Mutating a minibinder against an Fe-S metabolism associated domain

The target was an Fe-S metabolism associated domain-containing protein from Gammaproteobacteria, or possibly one domain of it.

Target sequence: MIYDDLSTVSLAQLLATDNWQSKYRLITDWGRLIAPKPDLRQPMYVIKGCEASAWMAHDYSEGRHRFAFDSDSRVIKGLAALLLVHIDDKTDGELAQLNLAGLLREAGLEKHMTPSRNNGFRAMAIRACELAGVEAGLN

Starting minibinder: MTTEEKLNKMLDEGAPLEEFVDVLILYYAEGFRRGEFKSVEEMQEDAVDNVKFAKEGVDEKIIEKIKRELRRLVQ

Computed backbone of the complex, before any changes:
Amino acid sequence: MIYDDLSTVSLAQLLATDNWQSKYRLITDWGRLIAPKPDLRQPMYVIKGCEASAWMAHDYSEGRHRFAFDSDSRVIKGLAALLLVHIDDKTDGELAQLNLAGLLREAGLEKHMTPSRNNGFRAMAIRACELAGVEAGLN
Amino acid sequence: MTTEEKLNKMLDEGAPLEEFVDVLILYYAEGFRRGEFKSVEEMQEDAVDNVKFAKEGVDEKIIEKIKRELRRLVQ
């Protein structure tokens, strides 16, 4: 399984931009960090509820959760990068403290994205929680 | 007002897809002339991704229009 290095991704960067074009550029730049993963493009990894095709796999070893992701959409990959930087390589304890609903609210993307893209981001977060066996808590 | 500023205003005001696309095309053509893209194809793909990020209802006819008009404007 190939995993991406998302250490340069942060919510703070997104919050520091104040217009649609700047947020779009940041998100698509993050999307470039997610390498193509042909082996993930199988029915068992499909994320339902994303308008673009998206795939996610999960592994749990040595007490840590790992996630791999792929999509045909640069924007969806960028949104996934934002999610993954908060959940990848985390312990059960760290995930239990995470507020994904708060992350979605703080990102503030609804006025800059269509409802379909916002629903896709939420779908990715729900799927990650299902795979990791943690409560989604998304509203 | 720059084309970028107009695009941001149009999103804030809920402008129709067709009007947004027309300004987006001009915005990208301007960027190409400033050397912001390595190729027409890169510019076209970026423009399509941008409109899909911002608007619902982007079908193949809209995508084809964006690609065709961008190529025409930068020849």
């Amino acid at each position: 399984m190939i995993y991406d290095d998302l250490s340069t991704v942060s919510l703070a960067q997104l919050l520091a931009t104040d217009n649609w074009q700047s947020k779009y550029r940041l998100i698509t730049d993050w999307g470039r960090l997610i390498a193509p993963k042909p082996d993930l493009r199988q029915p068992m990894y499909v994320i339902k509820g994303c308008e673009a095709s998206a795939w996610m796999a999960h592994d749990y070893s040595e007490g840590r959760h790992r996630f791999a992701f792929d999509s045909d959409s640069r924007v969806i990959k960028g949104l996934a990068a934002l999610l993954l930087v908060h959940i990848d390589d985390k312990t059960d304890g760290e995930l239990a403290q995470l507020n994904l609903a708060g992350l979605l609210r703080e990102a503030g993307l609804e006025k800059h994205m269509t409802p379909s893209r916002n629903n896709g981001f939420r779908a990715m977060a729900i799927r990650a929680c299902e795979l990791a066996g943690v409560e989604a808590g998304l509203n | 007002m720059t084309t970028e500023e107009k695009l941001n205003k149009m999103l804030d005001e809920g402008a129709p897809l067709e009007e947004f696309v027309d300004v987006l095309i001009l915005y990208y053509a301007e960027g190409f002339r400033r050397g912001e893209f390595k190729s027409v194809e890169e510019m076209q793909e970026d423009a399509v991704d941008n409109v899909k990020f911002a608007k619902e209802g982007v079908d193949e006819k809209i995508i084809e229009k964006i690609k065709r008009e961008l190529r025409r404007l930068v020849q």

All structures and binding outcomes here were predicted by computer rather than measured.

1. With D46E+D49S, interaction with the target was predicted to be disfavoured relative to the starting design. On binder helix 3, Asp46 had formed salt bridges with target Arg25 and Arg74 and a backbone hydrogen bond to target Tyr24, while Asp49 also paired with Arg74. The candidate could not be placed reliably, so disruption of this charge pairing was only a plausible explanation, and neither mutation could be blamed alone. The starting design remained the parent, meaning the best design so far.

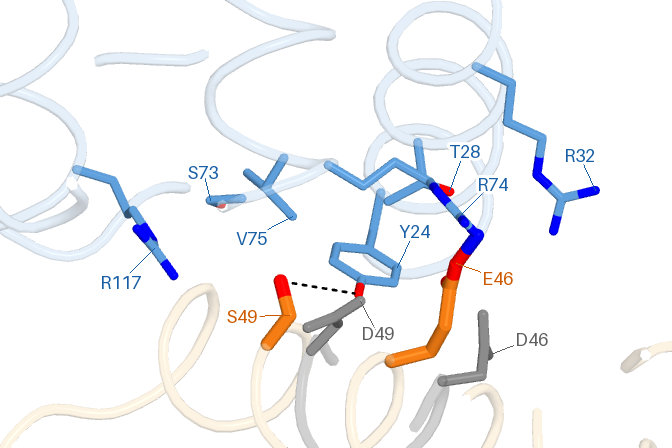
D46E+D49S near target Tyr24, Arg74 and Arg117, with old side chains in gray, new ones in orange and target residues in blue. Only one of the repeated predictions is pictured each time, with dashes for its possible hydrogen bonds; the text goes by what most predictions agree on, which may be fewer bonds.

2. From what the model said, D12N likely enhanced binding. Asp12 on binder helix 1 had no stable partner, and Asn12 only grazed target His112. Binder Leu7 gained packing against target Gln21, while binder Tyr27 lost its hydrogen bond to that residue. The mutation removed a negative charge at the edge of the interface, but the contacts did not clearly explain the gain. This candidate became the parent.

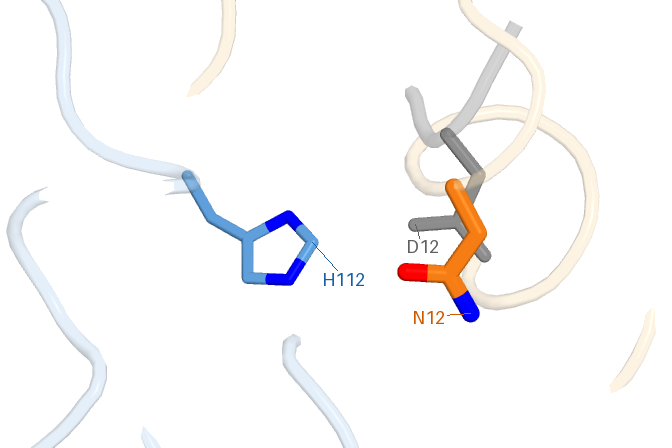
D12N beside target His112.

3. Placed in the parent, N50Y seemed strongly unfavourable to predicted binding. Asn50 on binder helix 3 had hydrogen-bonded to target Gln21 and met target Tyr24 through both packing and a backbone hydrogen bond. No trustworthy pose emerged for the tyrosine version. Its ring may have been too large for a site occupied by a compact amide, and the parent was kept.

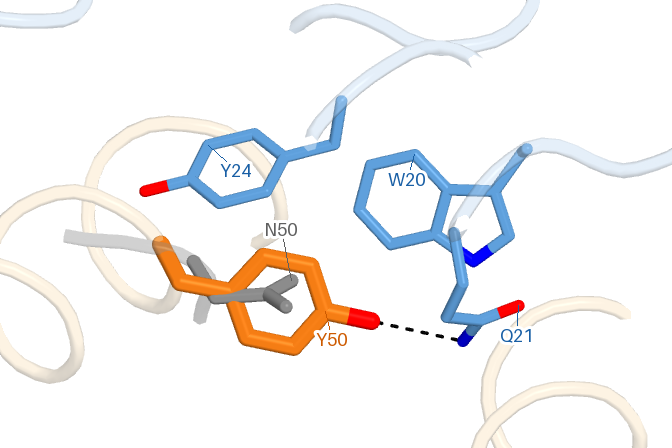
N50Y with target Trp20, Gln21 and Tyr24.

4. Under E56P, interaction with the target was expected to be disfavoured. Glu56, in a binder loop, had rested against target Thr114 and Pro115, whereas proline only brushed Thr114. Proline removes the carboxylate and restricts the backbone, and either could have mattered. Binder Glu4 gained a salt bridge to target Arg25 and binder Asn8 gained packing with target Gln21, apparently without making up the loss. The mutation was dropped.

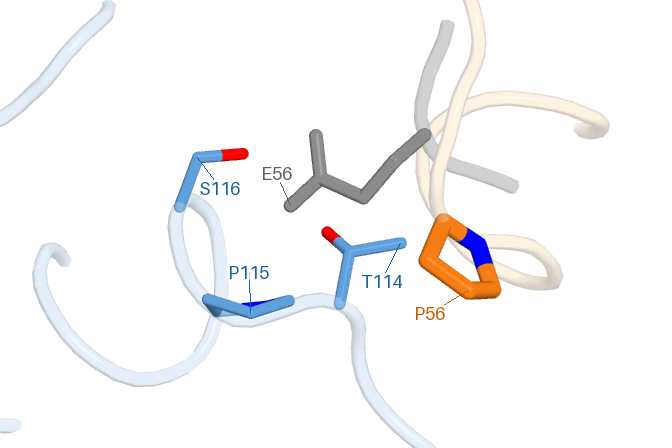
E56P alongside target Thr114, Pro115 and Ser116.

5. According to the model, F20I likely strengthened binding. Phe20 on binder helix 2 had made only glancing contact with target Gln21, and Ile20 made no consistent contact at all. Elsewhere, binder Asn12 gained a hydrogen bond to target Trp20, and binder Asp46 gained a hydrogen bond and packing with target Tyr24. Binder Asn50 lost its backbone hydrogen bond to Tyr24, and binder Phe53 lost packing with target Val75. The benefit was probably indirect, perhaps because the smaller hydrophobic side chain let the helices settle differently. F20I was carried forward.

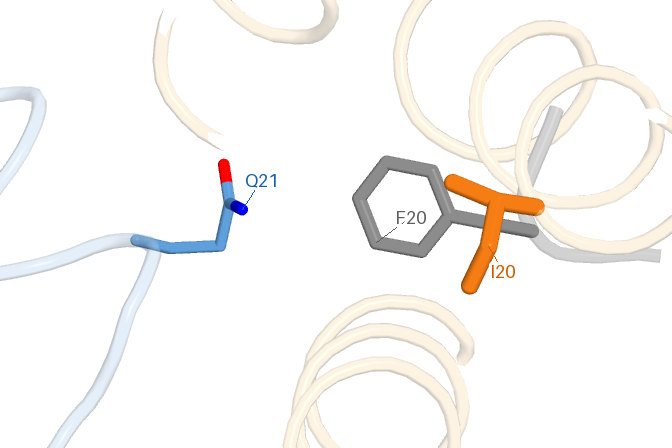
F20I near target Gln21.

6. In the new parent, E56K appeared highly unfavourable to modelled binding. Here binder Glu56 had packed along target Thr114, Pro115 and Ser116, hydrogen-bonding to both the backbone and side chain of the serine. Lys56 merely skimmed the first two. A carboxylate can accept hydrogen bonds and a charged lysine side chain cannot, which probably contributed. Other contacts shifted too, including a new salt bridge from binder Asp49 to target Arg117, but the parent stayed.

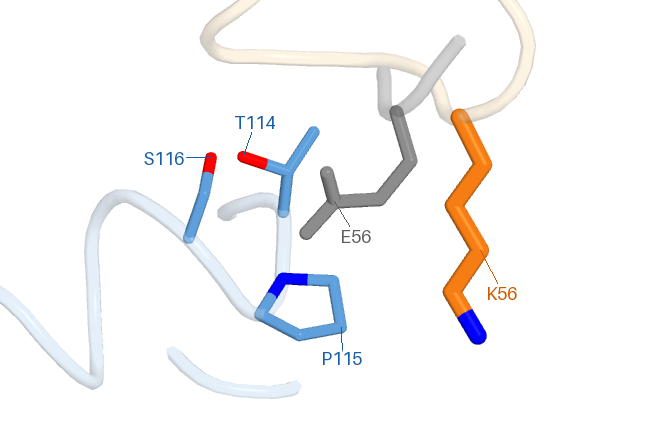
E56K with target Thr114, Pro115 and Ser116.

7. With E56L, the computed interaction was strongly disfavoured. Binder Leu56 kept none of the glutamate's contacts with the target. On binder helix 1, Glu4 also lost packing with target Gln21, and Asn8 and Asn12 lost hydrogen bonds to target Trp20. Since leucine is neutral, this suggested that losing the carboxylate was costly even without reversing the charge. The candidate was set aside.

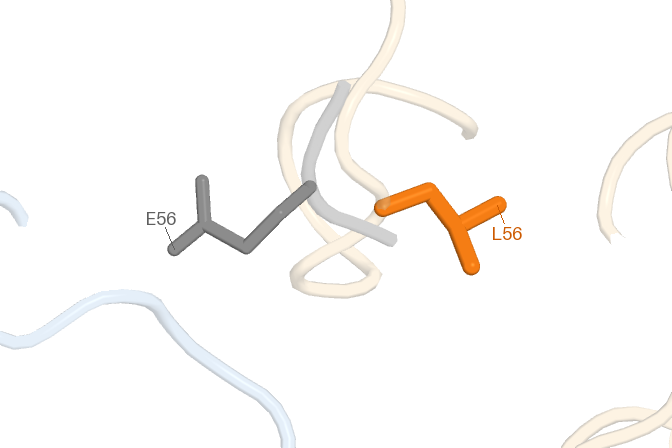
E56L, with the old binder laid onto the new pose and no target residue close enough to draw.

8. The model indicated that L11I+N50Y likely diminished binding a great deal. Binder Ile11 packed against target Trp20 as leucine had. Binder Tyr50 made more contacts than asparagine, lying against target Trp20, Gln21 and Tyr24 with hydrogen bonds to each, the last through backbone. However, binder Asn8 lost its hydrogen bond to target Asn19. The result agreed with that of N50Y alone and showed that extra contacts need not improve a prediction, although the share of L11I was unknown. Neither mutation was kept.

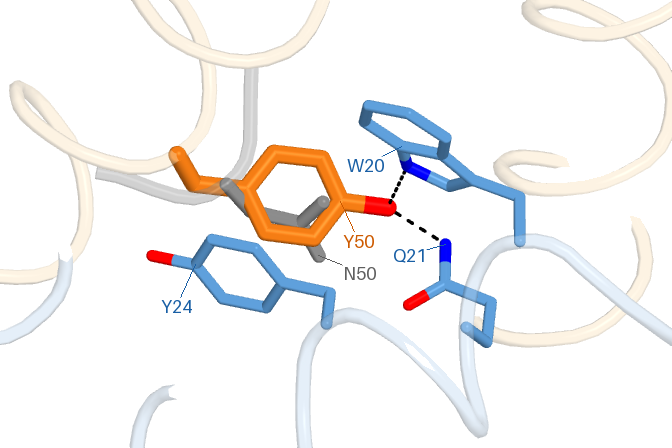
N50Y from the L11I+N50Y candidate, with target Trp20, Gln21 and Tyr24.

9. Introduced into the parent, N50W looked very unfavourable to predicted binding. Binder Trp50 packed against target Gln21 and Tyr24 but lacked the asparagine's hydrogen bond to Gln21. Binder Asn8 again lost its bond to target Asn19, and binder Phe53 came away from target Trp20. As with tyrosine, a bulky ring here seemed to disturb the surrounding fit, and Asn50 was retained.

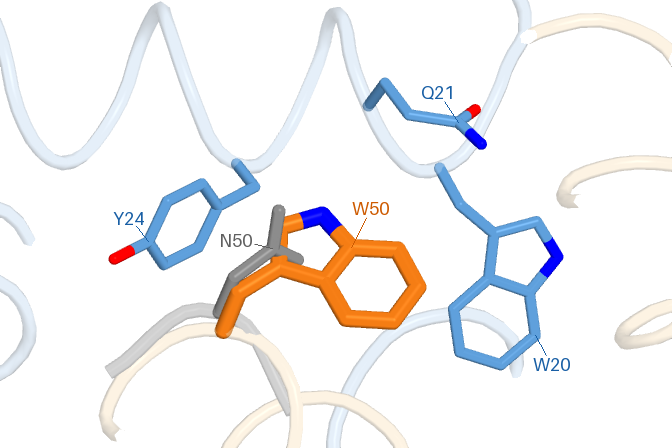
N50W among target Trp20, Gln21 and Tyr24.

10. Under F53L, interaction was predicted to be heavily disfavoured. Phe53 on binder helix 3 had packed against target Trp20, Lys23, Tyr24, Ile27 and Met113. Leucine kept the backbone-to-backbone hydrogen bond with target Thr114 but traded Lys23 and Ile27 for target Val75 and Arg117. Among other shifts, binder Asp46 lost a hydrogen bond and binder Asp49 lost packing, both with target Tyr24. This largely hydrophobic patch probably suited a broad aromatic ring better than a smaller branched chain. The parent was unchanged.

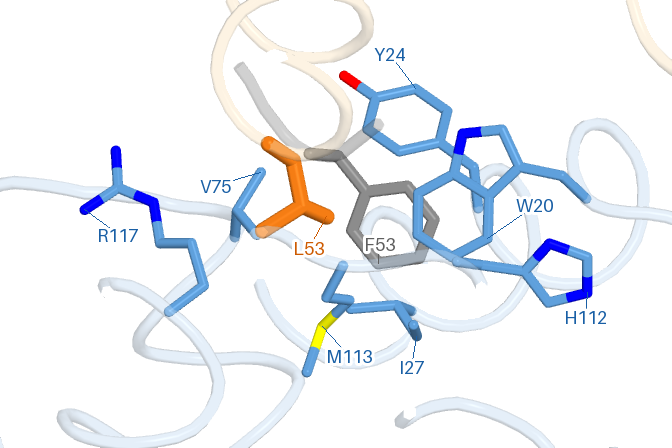
F53L surrounded by target Trp20, Tyr24, Ile27, Val75, Met113 and Arg117.

11. By the model's account, F53E likely reduced binding sharply. Binder Glu53 formed a salt bridge with target Arg117 and kept the backbone bond with target Thr114, but gave up packing against target Lys23, Tyr24 and Ile27. Binder Asn8 and Asn12 also lost hydrogen bonds to target Trp20. The new charge pair presumably could not repay the loss of the ring and the cost of placing a carboxylate among nonpolar groups. Phe53 stayed.

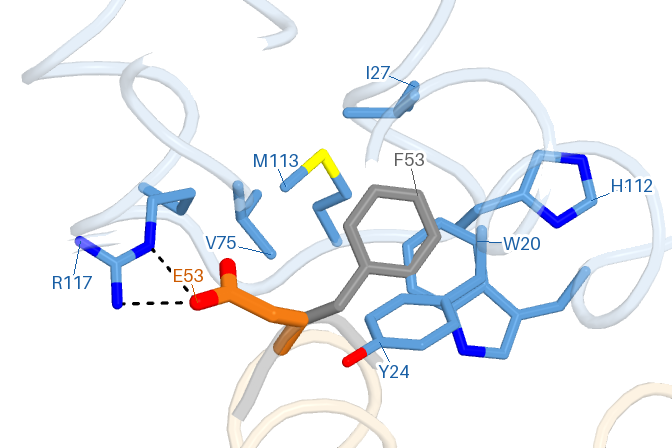
F53E with target Trp20, Tyr24, Ile27, Val75, Met113 and Arg117.

12. In the parent, N50G seemed unfavourable to computed binding. Binder Gly50 made only a backbone hydrogen bond to target Tyr24, without the asparagine's packing there or its bond to target Gln21. Binder Asn8 also lost hydrogen bonds to target Asn19 and Gln21. Removing the side chain cost less than installing an aromatic one, consistent with a snug site that preferred a small polar group. The mutation was not adopted.

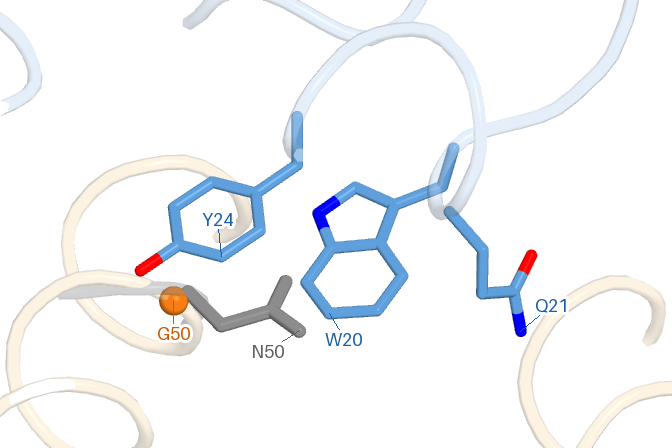
N50G next to target Trp20, Gln21 and Tyr24.

13. With L11G+K55R, interaction with the target was predicted to be favoured. Binder Leu11 had packed against target Trp20, which Gly11 scarcely reached, while binder loop residue 55 only grazed target Thr114 as either lysine or arginine. Target Trp20 lost its hydrogen bond with binder Asn12 but gained one with binder Asn50, along with packing from binder Leu7 and Ile20. Glycine usually destabilises a helix, but here it may have made room for the indole to settle against other residues. Neither mutation was tested alone, so the credit belonged to the pair, and both entered the parent.

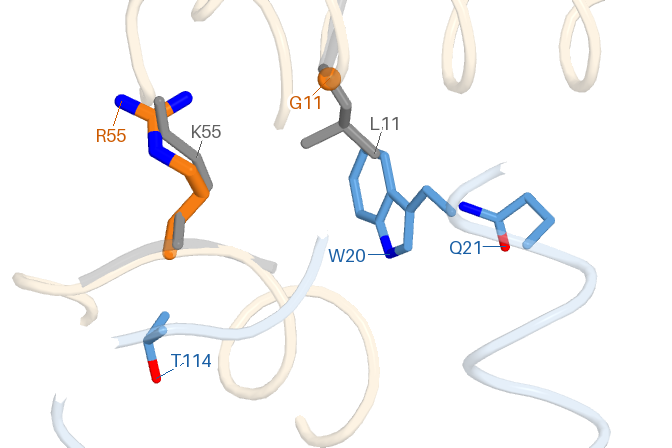
L11G+K55R with target Trp20, Gln21 and Thr114.

14. From what the model said, Q44E likely had little effect on binding. Although it sat on binder helix 3, residue 44 made no lasting target contact as either glutamine or glutamate, so the added charge apparently had no partner. The parent was retained.

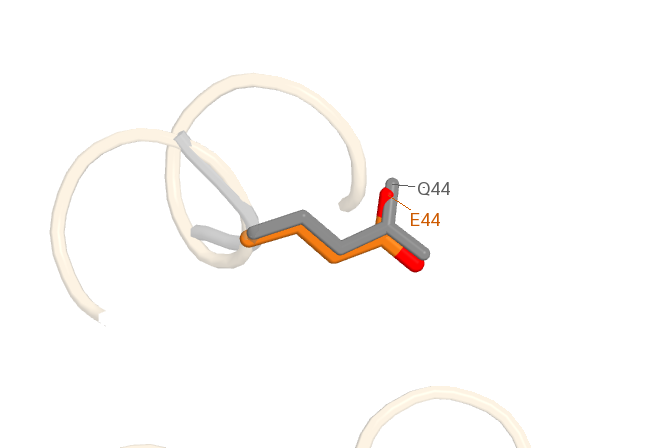
Q44E, with no target residue near enough to be drawn.

15. Added to the parent, Y27V appeared unfavourable to predicted binding. Tyr27 on binder helix 2 had only lightly touched target Gln21, and valine made no regular contact. Binder Asn8, however, lost hydrogen bonds to target Asn19 and the backbone of target Trp20. The tyrosine may therefore have helped hold helix 1 in position, and it was kept.

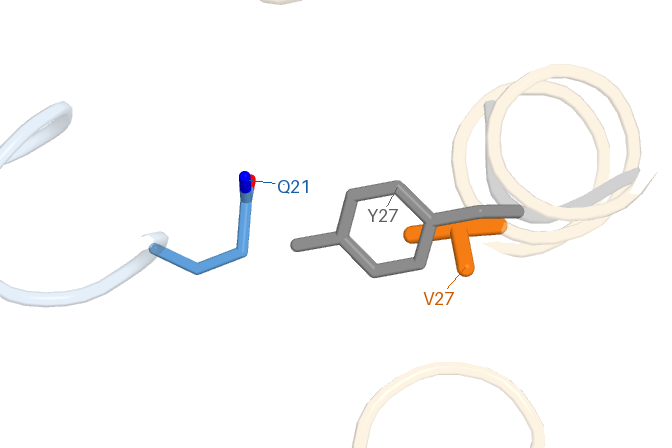
Y27V near target Gln21.

16. Under L7F+E45F, the modelled interaction was strongly disfavoured. Binder Phe7 kept the leucine's packing with target Trp20 and added target Gln21, while binder Phe45 lost the glutamate's backbone hydrogen bond to target Arg74. Binder Asp49 gained a salt bridge to target Arg117, but binder Glu4, Asn8 and Asp46 lost interactions with target Gln21, Trp20 and Tyr24, respectively. Either ring could have unsettled the interface, and neither was carried forward.

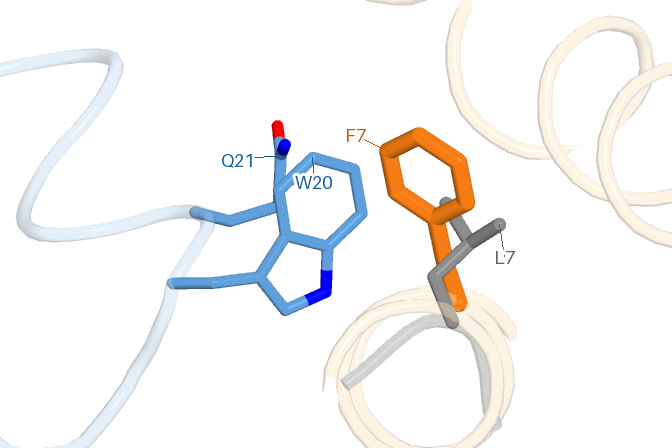
L7F from the L7F+E45F candidate, beside target Trp20 and Gln21.

17. The model suggested that E56D likely left binding about the same. Binder Asp56 still packed against target Thr114 and hydrogen-bonded to target Ser116. It lost the bond to that serine's backbone and the packing with target Pro115, but also avoided the glutamate's close approach to the negatively charged target Glu51. These effects may have cancelled, with the carboxylate mattering more than its reach. The parent kept Glu56.

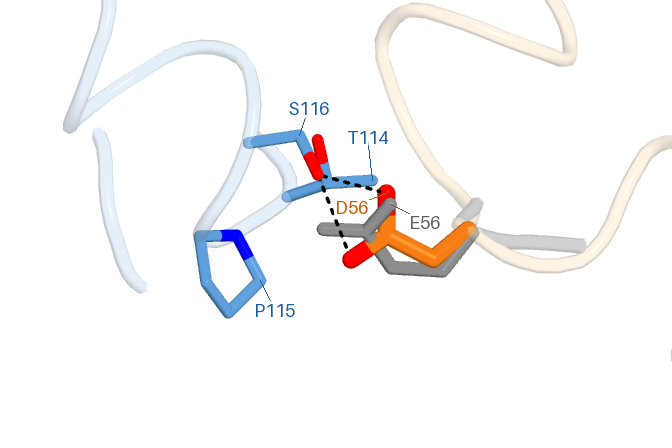
E56D alongside target Thr114, Pro115 and Ser116.

18. Placed in the parent, E45Q seemed inconsequential for predicted binding. Gln45 on binder helix 3 lacked the glutamate's backbone hydrogen bond to target Arg74 and found no other stable contact. That bond thus looked dispensable, and its loss alone was unlikely to explain the L7F+E45F result. The parent did not change.

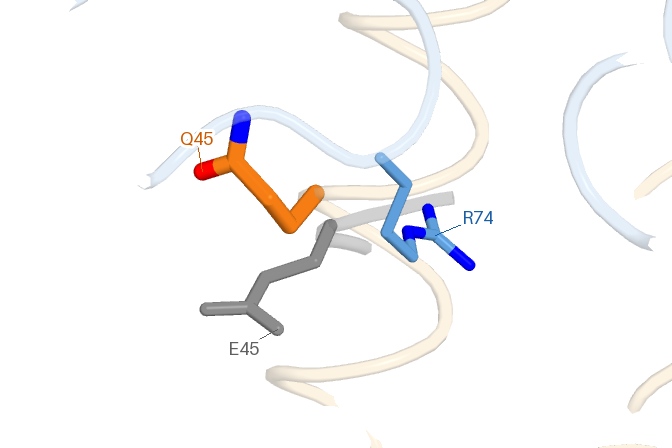
E45Q beside target Arg74.

19. With D46H+E56F, interaction was expected to be strongly disfavoured. Binder Asp46 had engaged target Tyr24, Arg25 and Arg74, and binder Glu56 had engaged target Thr114, Pro115 and Ser116. The candidate had no dependable pose from which to read new contacts. Removing both carboxylates plausibly weakened both polar sites, though their shares could not be separated. The parent stood.

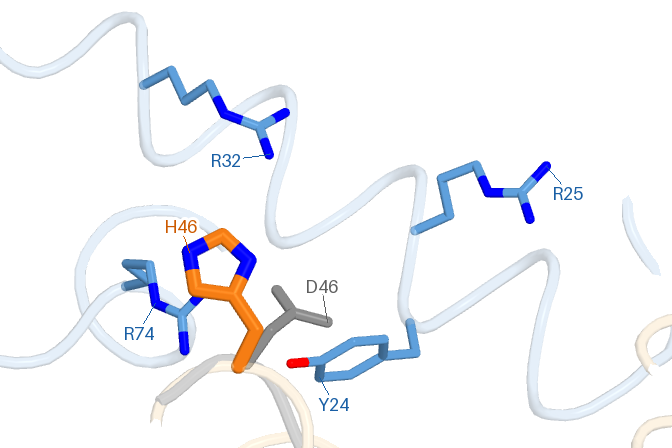
D46H from the D46H+E56F candidate, with target Tyr24, Arg25, Arg32 and Arg74.

The best design overall was candidate 13, carrying L11G+D12N+F20I+K55R. It was predicted to bind far better than the starting design, with a confidently modelled interface.

Final sequence: MTTEEKLNKMGNEGAPLEEIVDVLILYYAEGFRRGEFKSVEEMQEDAVDNVKFAREGVDEKIIEKIKRELRRLVQ

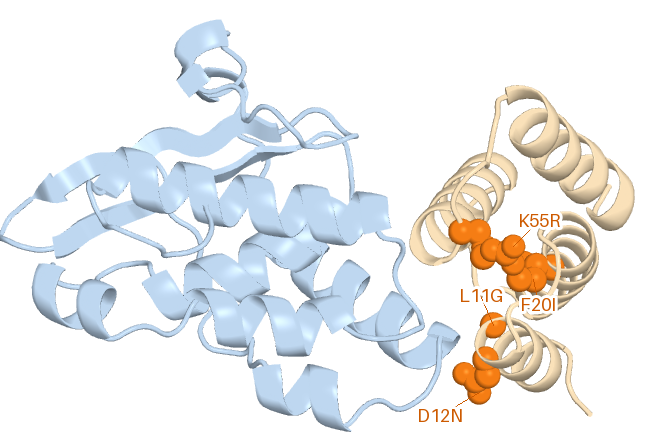
The whole final complex, with the target in pale blue, the binder in pale orange and side chains that differ from the start as orange spheres.

For this target, the predictions favoured preserving the binder's helix 3 contacts and the following loop. Binder position 53 did best as phenylalanine, against target Trp20, Tyr24, Ile27 and Met113, and position 50 as a compact asparagine that hydrogen-bonded to target Trp20 and Gln21. Binder position 56 favoured a carboxylate, either glutamate or aspartate, facing target Ser116. Binder Asp46 and Asp49, opposite the basic patch of target Arg25 and Arg74, also looked worth keeping, though they were changed only in double mutants.

The predicted gains came from mutations outside those anchors, and left binder Leu7 and Ile20 against target Trp20, with binder Asn8 bonded to target Asn19 and the adjoining backbone. The predictions argued against large aromatics or glycine at binder position 50, leucine or glutamate at 53, lysine, leucine or proline at 56, and trimming Tyr27 to valine even though its direct contact was slight.